# Mutating a minibinder against an HTH HARE-type domain-containing protein

The target is an HTH HARE-type domain-containing protein from Mycoplasmatota, possibly a single domain of it.

Target sequence: MKTMLEHAIDFIHRENNHEFSFYEIFDYVQEKMQDQWNEKFVSDSNSFESVRELKMGELYRIMTVDRRFARTADGNWISNEAN

Starting binder: MKKLEEAKEILEGYAKDPDLYEYLGQLKTLREAAKEAKTEEEKEEIMKWMIEVAKDILDEYGLDYPEFKKNRKIMEEFIELLLELLEKIEKENQ

In silico complex, binder last:
């Protein structure tokens, strides 16, 4: 059982010297979690796109305070992981 | 103690729910960020964010406790119980 943040860390740790856009990270997270989001949150009154946008904002917001991520000068993301 | 214990017991029934695990993980990250905050304004903004997450938990799991939402001290106690619940879940997932 993994959180969005744990999936994002799995992705960015694959290439510690590579910068990723936020969307590249989120696409991986969505791929891992979209079945769960469809089952739990998607309904006749709440589309997958609405859920996706909410999850995207939540991930971005929490990444800004997590020490394992660093934002680069170009607005991309790189692993800040020594552990 | 009364409604706080009730909420804790109900949420323990969701220990394998990955959406609860997501919320609790956010609280953990925010608690760590608060320890590193350099200003009282930054600490207050992080605490307000933690309270938002706790309110989302109450709403998502149908826990109708108006006094939690009206009393910041009770909400802070609820957050402590939520972080204790996460520790228990992580221990059981080992």
């Amino acid at each position: 059982m993994k959180t969005m943040l744990e999936h994002a860390i799995d992705f960015i740790h694959r290439e510690n010297n590579h910068e990723f856009s936020f969307y590249e990270i989120f696409d991986y997270v969505q791929e891992k979690m979209q079945d769960q989001w469809n089952e739990k949150f998607v309904s006749d009154s709440n589309s997958f796109e609405s859920v996706r946008e909410l999850k995207m904002g939540e991930l971005y917001r929490i990444m800004t305070v997590d020490r394992r991520f660093a934002r680069t000068a170009d607005g991309n993301w790189i692993s800040n992981e020594a552990n | 103690m009364k409604k706080l214990e009730e909420a804790k017991e109900i949420l323990e029934g969701y220990a394998k729910d990955p959406d609860l695990y997501e919320y609790l993980g956010q609280l953990k990250t925010l608690r760590e960020a608060a320890k590193e905050a350099k200003t009282e304004e930054e600490k207050e903004e992080i605490m307000k964010w933690m309270i938002e997450v706790a309110k989302d938990i109450l709403d998502e799991y149908g826990l109708d406790y108006p006094e939690f939402k009206k009393n910041r001290k009770i909400m802070e106690e609820f957050i402590e119980l939520l972080l204790e619940l996460l520790e228990k879940i992580e221990k059981e997932n080992q």

All structures and effects here come from comparing computed models of the interface, not from measurement.

Step 1. Relative to the starting design, which is the first reference, L30F makes an about equivalent predicted binder. On binder helix 2, Leu30 rests against target Ile62, whereas the larger Phe30 lies against target Arg61 and Val65. Among other shifts, binder Gln26 gains a hydrogen bond to target Glu58, and binder Asp19 loses its salt bridge to target Lys40. Gains and losses may cancel, and the reference stays.

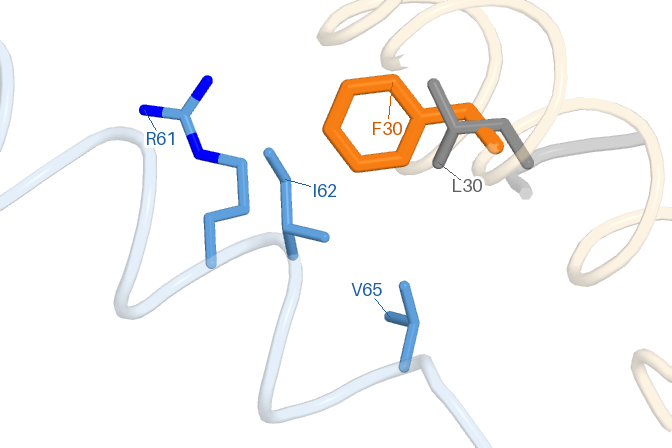
L30F beside target Arg61, Ile62 and Val65, with the old side chain gray, the new one orange and target residues blue. Each close-up shows one of several predicted models, with close polar atoms joined by dashes; only those that persist from model to model count as bonds in the text.

Step 2. With Y23K and E32K, the binder is predicted to bind more tightly than the reference. On helix 2, Tyr23 has no steady partner, but Lys23 forms a salt bridge with target Glu58, which also gains a hydrogen bond from binder Gln26. Binder Glu32 only grazes target Arg67, and Lys32 makes no lasting contact. The new charge pair is a plausible cause, although neither mutation is tested alone. Both enter the reference.

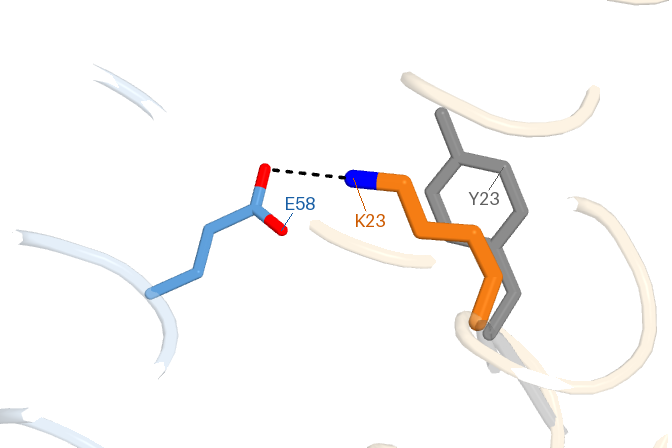
Y23K beside target Glu58.

Step 3. In the presence of P18T and K23Y, modelled binding appears diminished. Binder Thr18 touches target Met1 and Gln36 just as proline does. Restoring Tyr23 removes the salt bridge to target Glu58, and the hydrogen bonds from binder Gln26 to target Glu58 and binder Asp19 to target Gln36 also go. This fits a useful role for Lys23, though P18T may share the blame. Neither is kept.

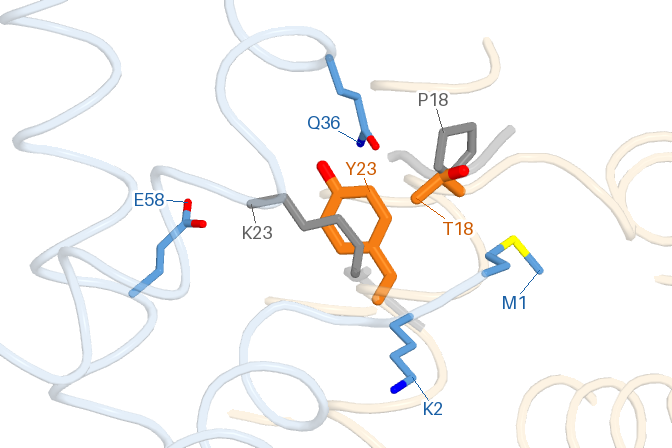
P18T and K23Y with target Met1, Lys2, Gln36 and Glu58.

Step 4. The binder is altered by E45Q, and its predicted grip on the target tightens. Position 45, on helix 3, has no steady target contact with either side chain. The one new contact is a hydrogen bond between binder Gln26 and target Arg61. Removing a negative charge may act indirectly, but the contacts do not show how. E45Q joins the reference.

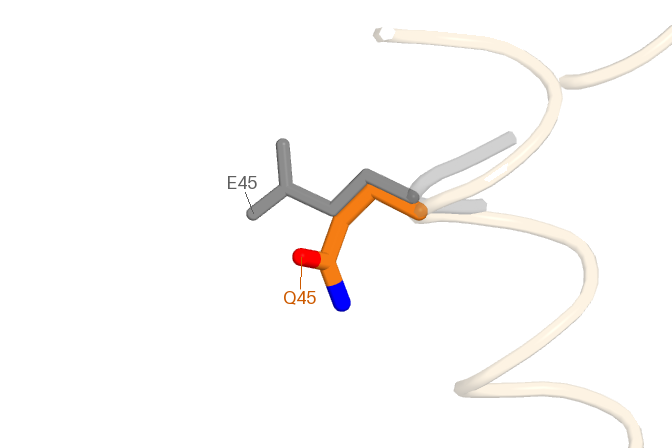
E45Q, with no target residue near enough to draw.

Step 5. As a result of Y21K, predicted affinity decreases sharply. The ring of Tyr21, on helix 2, lies against target Met1 and Thr3, while lysine finds no stable partner. Nearby, binder Pro18 loses its packing and Asp19 its hydrogen bond with target Gln36, and binder Glu22 stops packing against target Met4. New contacts at target Thr64 and Val65 do not compensate, which suggests that tyrosine helps seat this end of the helix. Tyr21 stays.

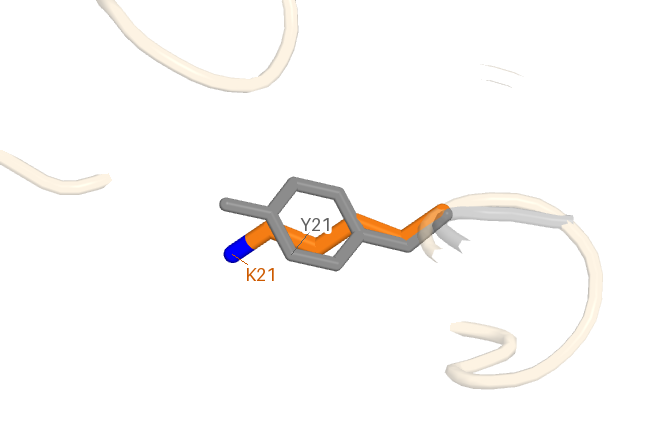
Y21K, with the old binder laid onto the new pose and no target residue near enough to draw.

Step 6. The affinity of the K16S and W49H variant is estimated to be lower than that of the reference. Binder loop position 16 only brushes target Met1 either way. On helix 3, His49 still meets target Arg61, but with a smaller ring than tryptophan, and binder Gln26 loses its hydrogen bonds to target Glu58 and Arg61. Those losses may explain the decline, though the two mutations are not separated. Both are dropped.

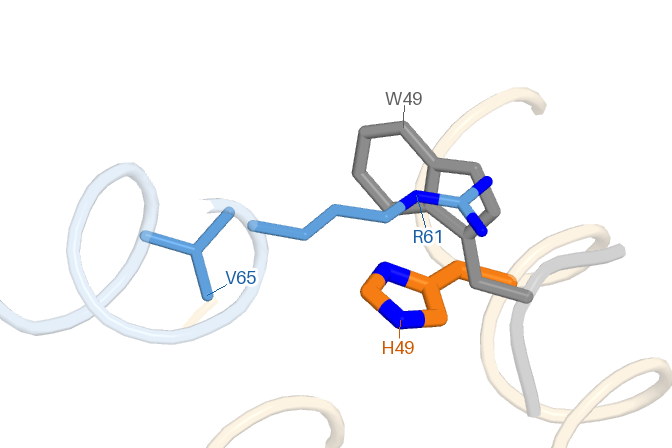
W49H beside target Arg61 and Val65.

Step 7. Relative to the reference, W49F makes a poorer predicted binder. Phe49 keeps the contact with target Arg61, yet binder Gln26 again loses its hydrogen bond to that arginine. Tryptophan offers a broad face for an arginine to lie on, so it may position this one better than a single ring can. The reference keeps Trp49.

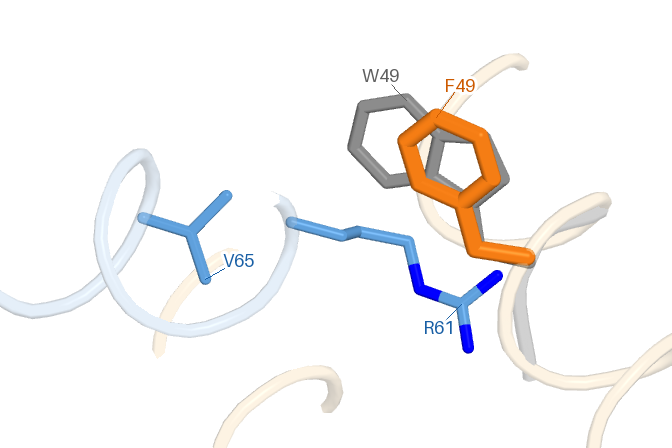
W49F beside target Arg61 and Val65.

Step 8. With Q26R and E36L, the binder is expected to bind far more loosely. On helix 2, Gln26 hydrogen-bonds to target Glu58 and Arg61 while touching Ile62. Arg26 still touches Ile62 but trades those bonds for a salt bridge to Glu58, and binder Lys23 loses its own bridge there. Binder Leu36 leans on target Arg67 without the charge pairing of Glu36. Either disruption could be costly, and neither mutation is kept.

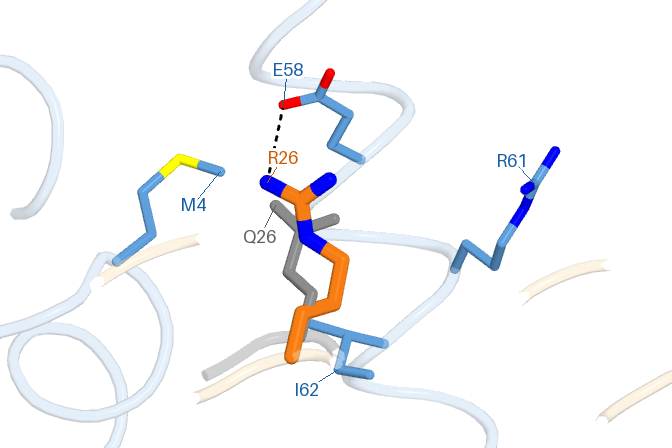
Q26R among target Met4, Glu58, Arg61 and Ile62.

Step 9. In the presence of A15F, computed binding appears essentially unaffected. This binder loop position only skims target Met1, whether it holds alanine or phenylalanine, and no other contact changes. Extra hydrophobic surface generally helps only when it finds something to cover, and this ring apparently finds little. Ala15 remains.

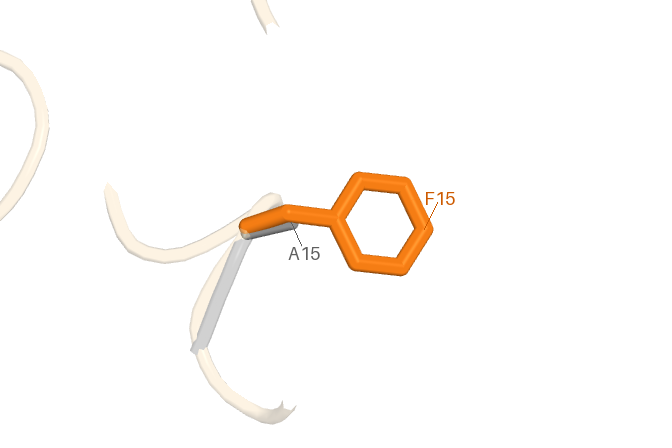
A15F, with no target residue close enough to show.

Step 10. The binder is altered by Q26F, and its modelled grip loosens greatly. Phe26 nestles against target Met4, Glu58 and Ile62, but it cannot make the hydrogen bonds that glutamine offers target Glu58 and Arg61. Binder Pro18 also leaves target Gln36. The likely lesson is that added packing is a poor exchange for polar partners beside charged residues. Gln26 is retained.

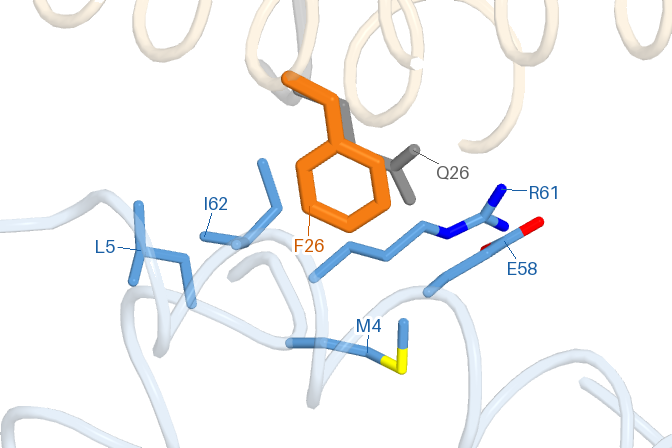
Q26F among target Met4, Leu5, Glu58, Arg61 and Ile62.

Step 11. As a result of D17L, predicted affinity falls steeply. Asp17, in the loop before helix 2, forms a salt bridge with target Lys40, whereas the uncharged leucine makes no steady contact. The loss spreads: binder Pro18 and Asp19 give up their packing and hydrogen bond, respectively, with target Gln36, and binder Tyr21 leaves target Met1. The charge pair seems to anchor this whole stretch, and Asp17 stays.

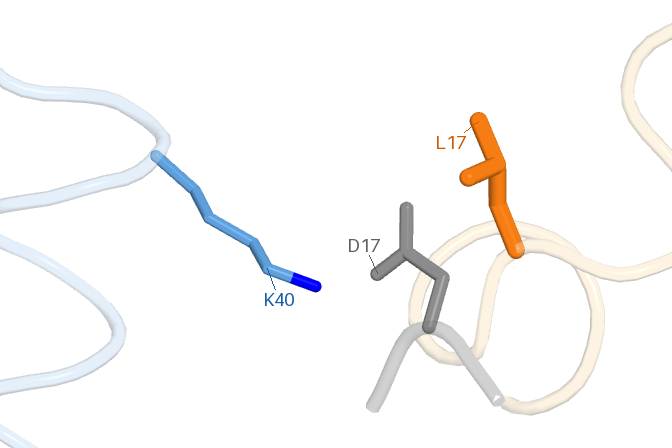
D17L beside target Lys40.

Step 12. The D19E variant's affinity is estimated to be higher than that of the reference. Early in helix 2, Asp19 hydrogen-bonds to target Gln36 and lies against Gln36, Lys40 and Phe41. Glu19 preserves all of this and adds a hydrogen bond to target Trp37 and a salt bridge to target Lys55. One more methylene apparently carries the same charge to partners that aspartate cannot reach. D19E joins the reference.

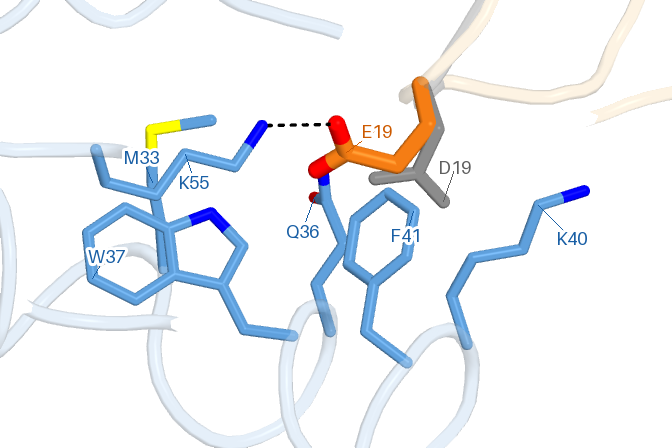
D19E among target Met33, Gln36, Trp37, Lys40, Phe41 and Lys55.

Step 13. Relative to the reference, E22Y makes a far poorer predicted binder. On helix 2, Glu22 sits against target Thr3 and Met4 and hydrogen-bonds to the Met4 backbone, despite lying near the like charge of target Glu58. The variant cannot be placed reliably on the target, so its contacts are unknown. Losing the backbone bond and adding a bulky ring are both possible causes. Glu22 is retained.

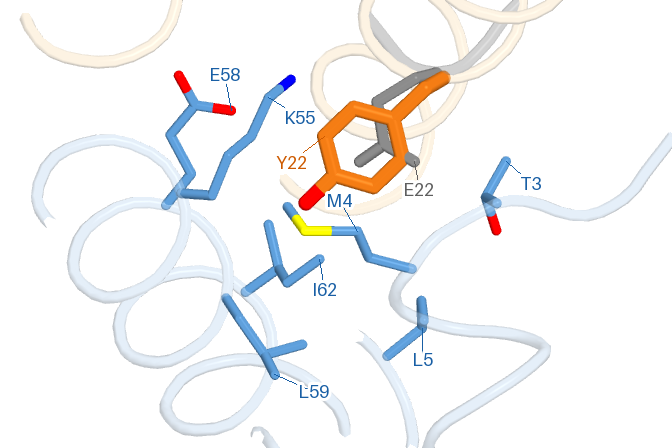
E22Y laid onto the earlier design's pose, with target Thr3, Met4, Leu5, Lys55, Glu58, Leu59 and Ile62.

Step 14. With T29V and Y61W, the binder is predicted to bind more loosely. Thr29, on helix 2, rests on target Leu5, whereas the similarly sized valine only grazes target Leu5, Ile62, Val65 and Asp66. On helix 3, position 61 hardly reaches target Lys40 with either ring. The weaker contact at position 29 is the visible difference, but Y61W may also contribute. The reference is unchanged.

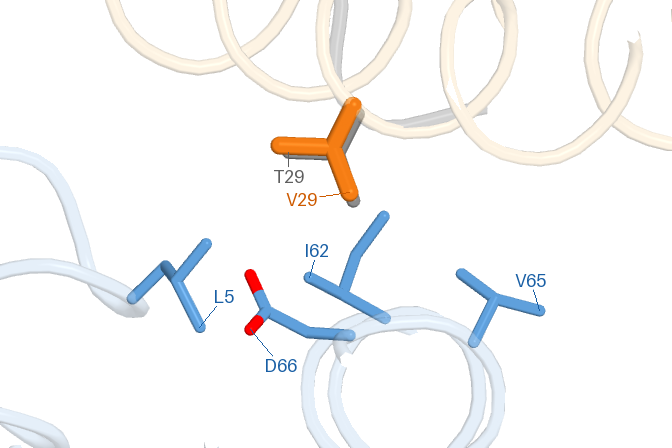
T29V among target Leu5, Ile62, Val65 and Asp66.

Step 15. In the presence of Q26V and W49L, modelled binding appears greatly diminished. No trustworthy arrangement of the complex emerges, so only the old contacts offer guidance. Valine cannot supply the hydrogen bonds from binder Gln26 to target Glu58 and Arg61, and leucine lacks the ring that binder Trp49 lays against that arginine. Weakening two partners of one target residue may compound the damage. Both mutations are discarded.

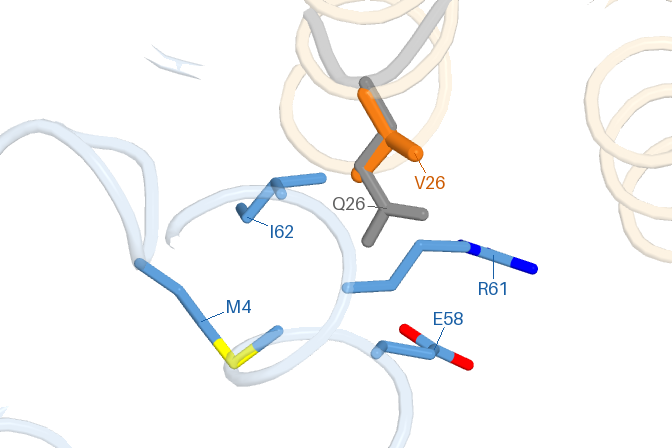
Q26V laid onto the earlier design's pose, with target Met4, Glu58, Arg61 and Ile62.

Step 16. The binder is altered by Y21W and T29S, and its predicted grip becomes much looser. Trp21 touches target Met1 but not Thr3, and the smaller Ser29 only brushes target Leu5, Val65 and Asp66. Binder Glu19 also loses its hydrogen bond to target Trp37, and binder Glu52 its salt bridge to target Arg61. A larger aromatic may not fit where tyrosine does, though the serine clouds that reading. Neither is carried forward.

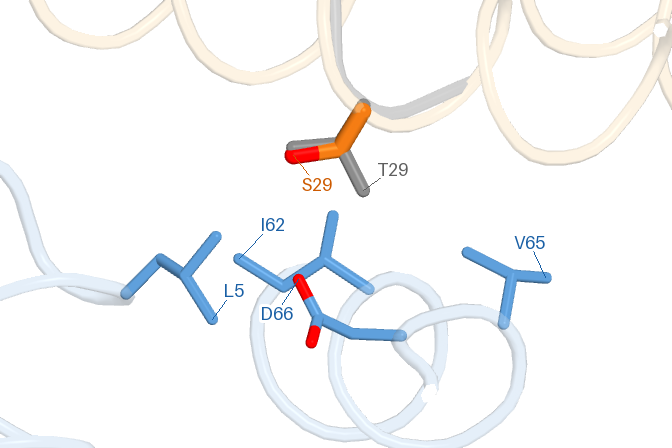
T29S among target Leu5, Ile62, Val65 and Asp66.

Step 17. As a result of A33Y and D56R, computed affinity decreases. On helix 2, Ala33 touches target Val65, and Tyr33 extends to target Asp66 and Arg67 as well. On helix 3, Arg56 removes a like charge near target Glu58 but finds no steady partner. Meanwhile, binder Gln26 loses its hydrogen bond to target Arg61, and binder Glu36 its packing against target Arg67. These losses may outweigh the apparent gains, and the reference stands.

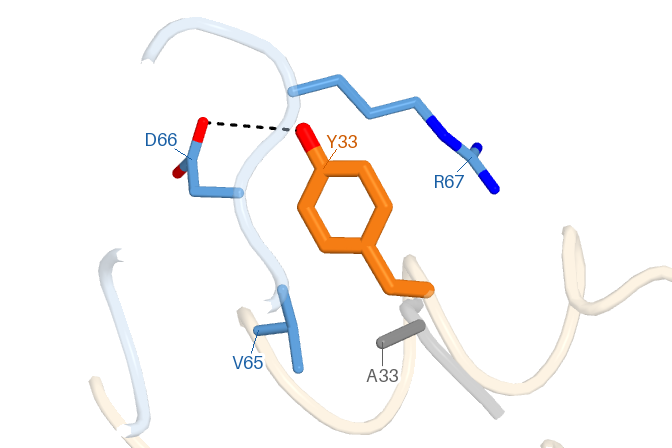
A33Y beside target Val65, Asp66 and Arg67.

Step 18. The affinity of the P18L and Y21M variant is estimated to be far below that of the reference. Binder Pro18 spans target Met1 and Gln36, while Leu18 lies along target Met1, Lys2 and Thr3. Binder Met21 retains only a faint touch on target Thr3. Binder Glu19 loses its hydrogen bonds to target Gln36 and Trp37 and nears the like charge of target Glu58, suggesting that the start of helix 2 shifts. Both mutations are dropped.

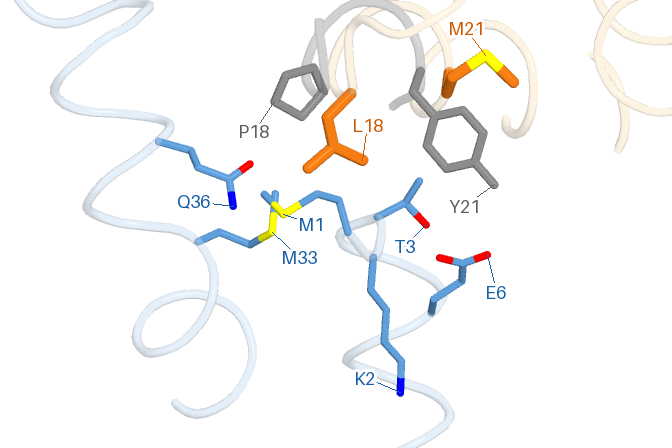
P18L and Y21M with target Met1, Lys2, Thr3, Glu6, Met33 and Gln36.

Step 19. Relative to the reference, Y21R makes a much poorer predicted binder. Arg21 gains a hydrogen bond to the backbone of target Met1 and a salt bridge to target Glu6, but gives up tyrosine's packing against target Met1 and Thr3. Binder Pro18 and Glu19 also lose their hold on target Gln36. New polar contacts apparently cannot replace the fit of the tyrosine ring, and Tyr21 stays.

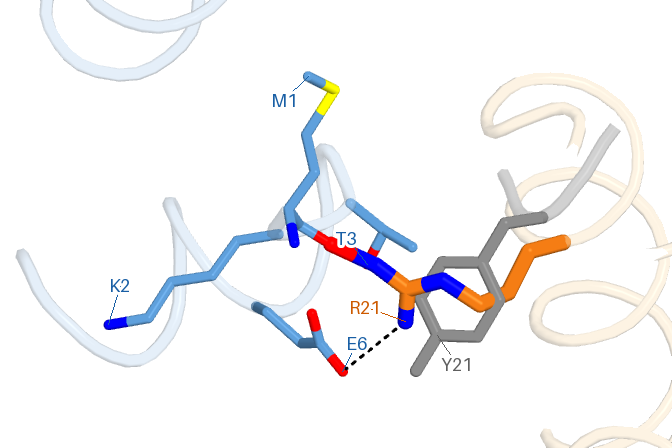
Y21R with target Met1, Lys2, Thr3 and Glu6.

The best design overall is the reference set in step 12. It carries D19E, Y23K, E32K and E45Q, and is predicted to bind far better than the starting design.

Final binder: MKKLEEAKEILEGYAKDPELYEKLGQLKTLRKAAKEAKTEEEKEQIMKWMIEVAKDILDEYGLDYPEFKKNRKIMEEFIELLLELLEKIEKENQ

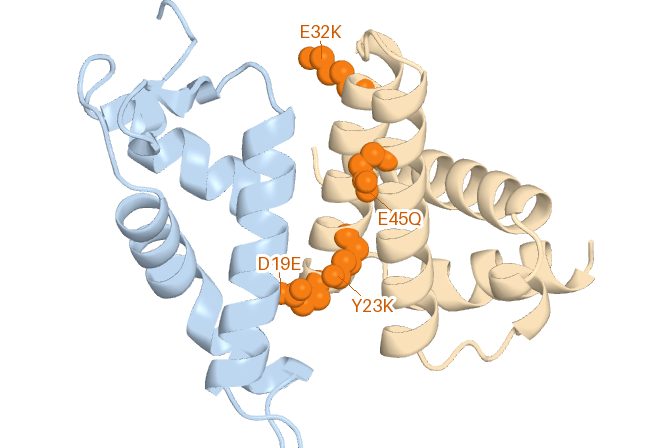
The final complex, with the target pale blue, the binder pale orange and the side chains that differ from the start as orange spheres.

The predictions favor an interface carried by binder helix 2 and the loop before it. At one end they prefer acidic side chains: Asp17 to pair with target Lys40, and glutamate over aspartate at position 19 to reach target Trp37 and Lys55. Binder Pro18, Tyr21 and Glu22 cover the target's first few residues. Every variant that replaces Tyr21 fares far worse, although only lysine and arginine are tested alone, and Glu22 is preferred to tyrosine despite the nearby like charge.

Around target Glu58 and Arg61, the predictions favor a hydrogen-bonding glutamine at binder position 26, the broad ring of Trp49 from helix 3 and, probably, a positive charge at position 23. Glutamine is preferred to glutamate at binder position 45, for reasons the contacts leave unclear. Binder Thr29, Ala33 and Glu36 meet target Leu5, Val65 and Arg67, respectively, and seem worth keeping, though that evidence comes from paired mutations.

The models disfavor hydrophobic replacements for binder Asp17 or Gln26 and smaller side chains at position 49, and they give no reward for phenylalanine at positions 15 or 30. The mutations they prefer add polar contacts while leaving the neighboring hydrogen bonds and salt bridges in place.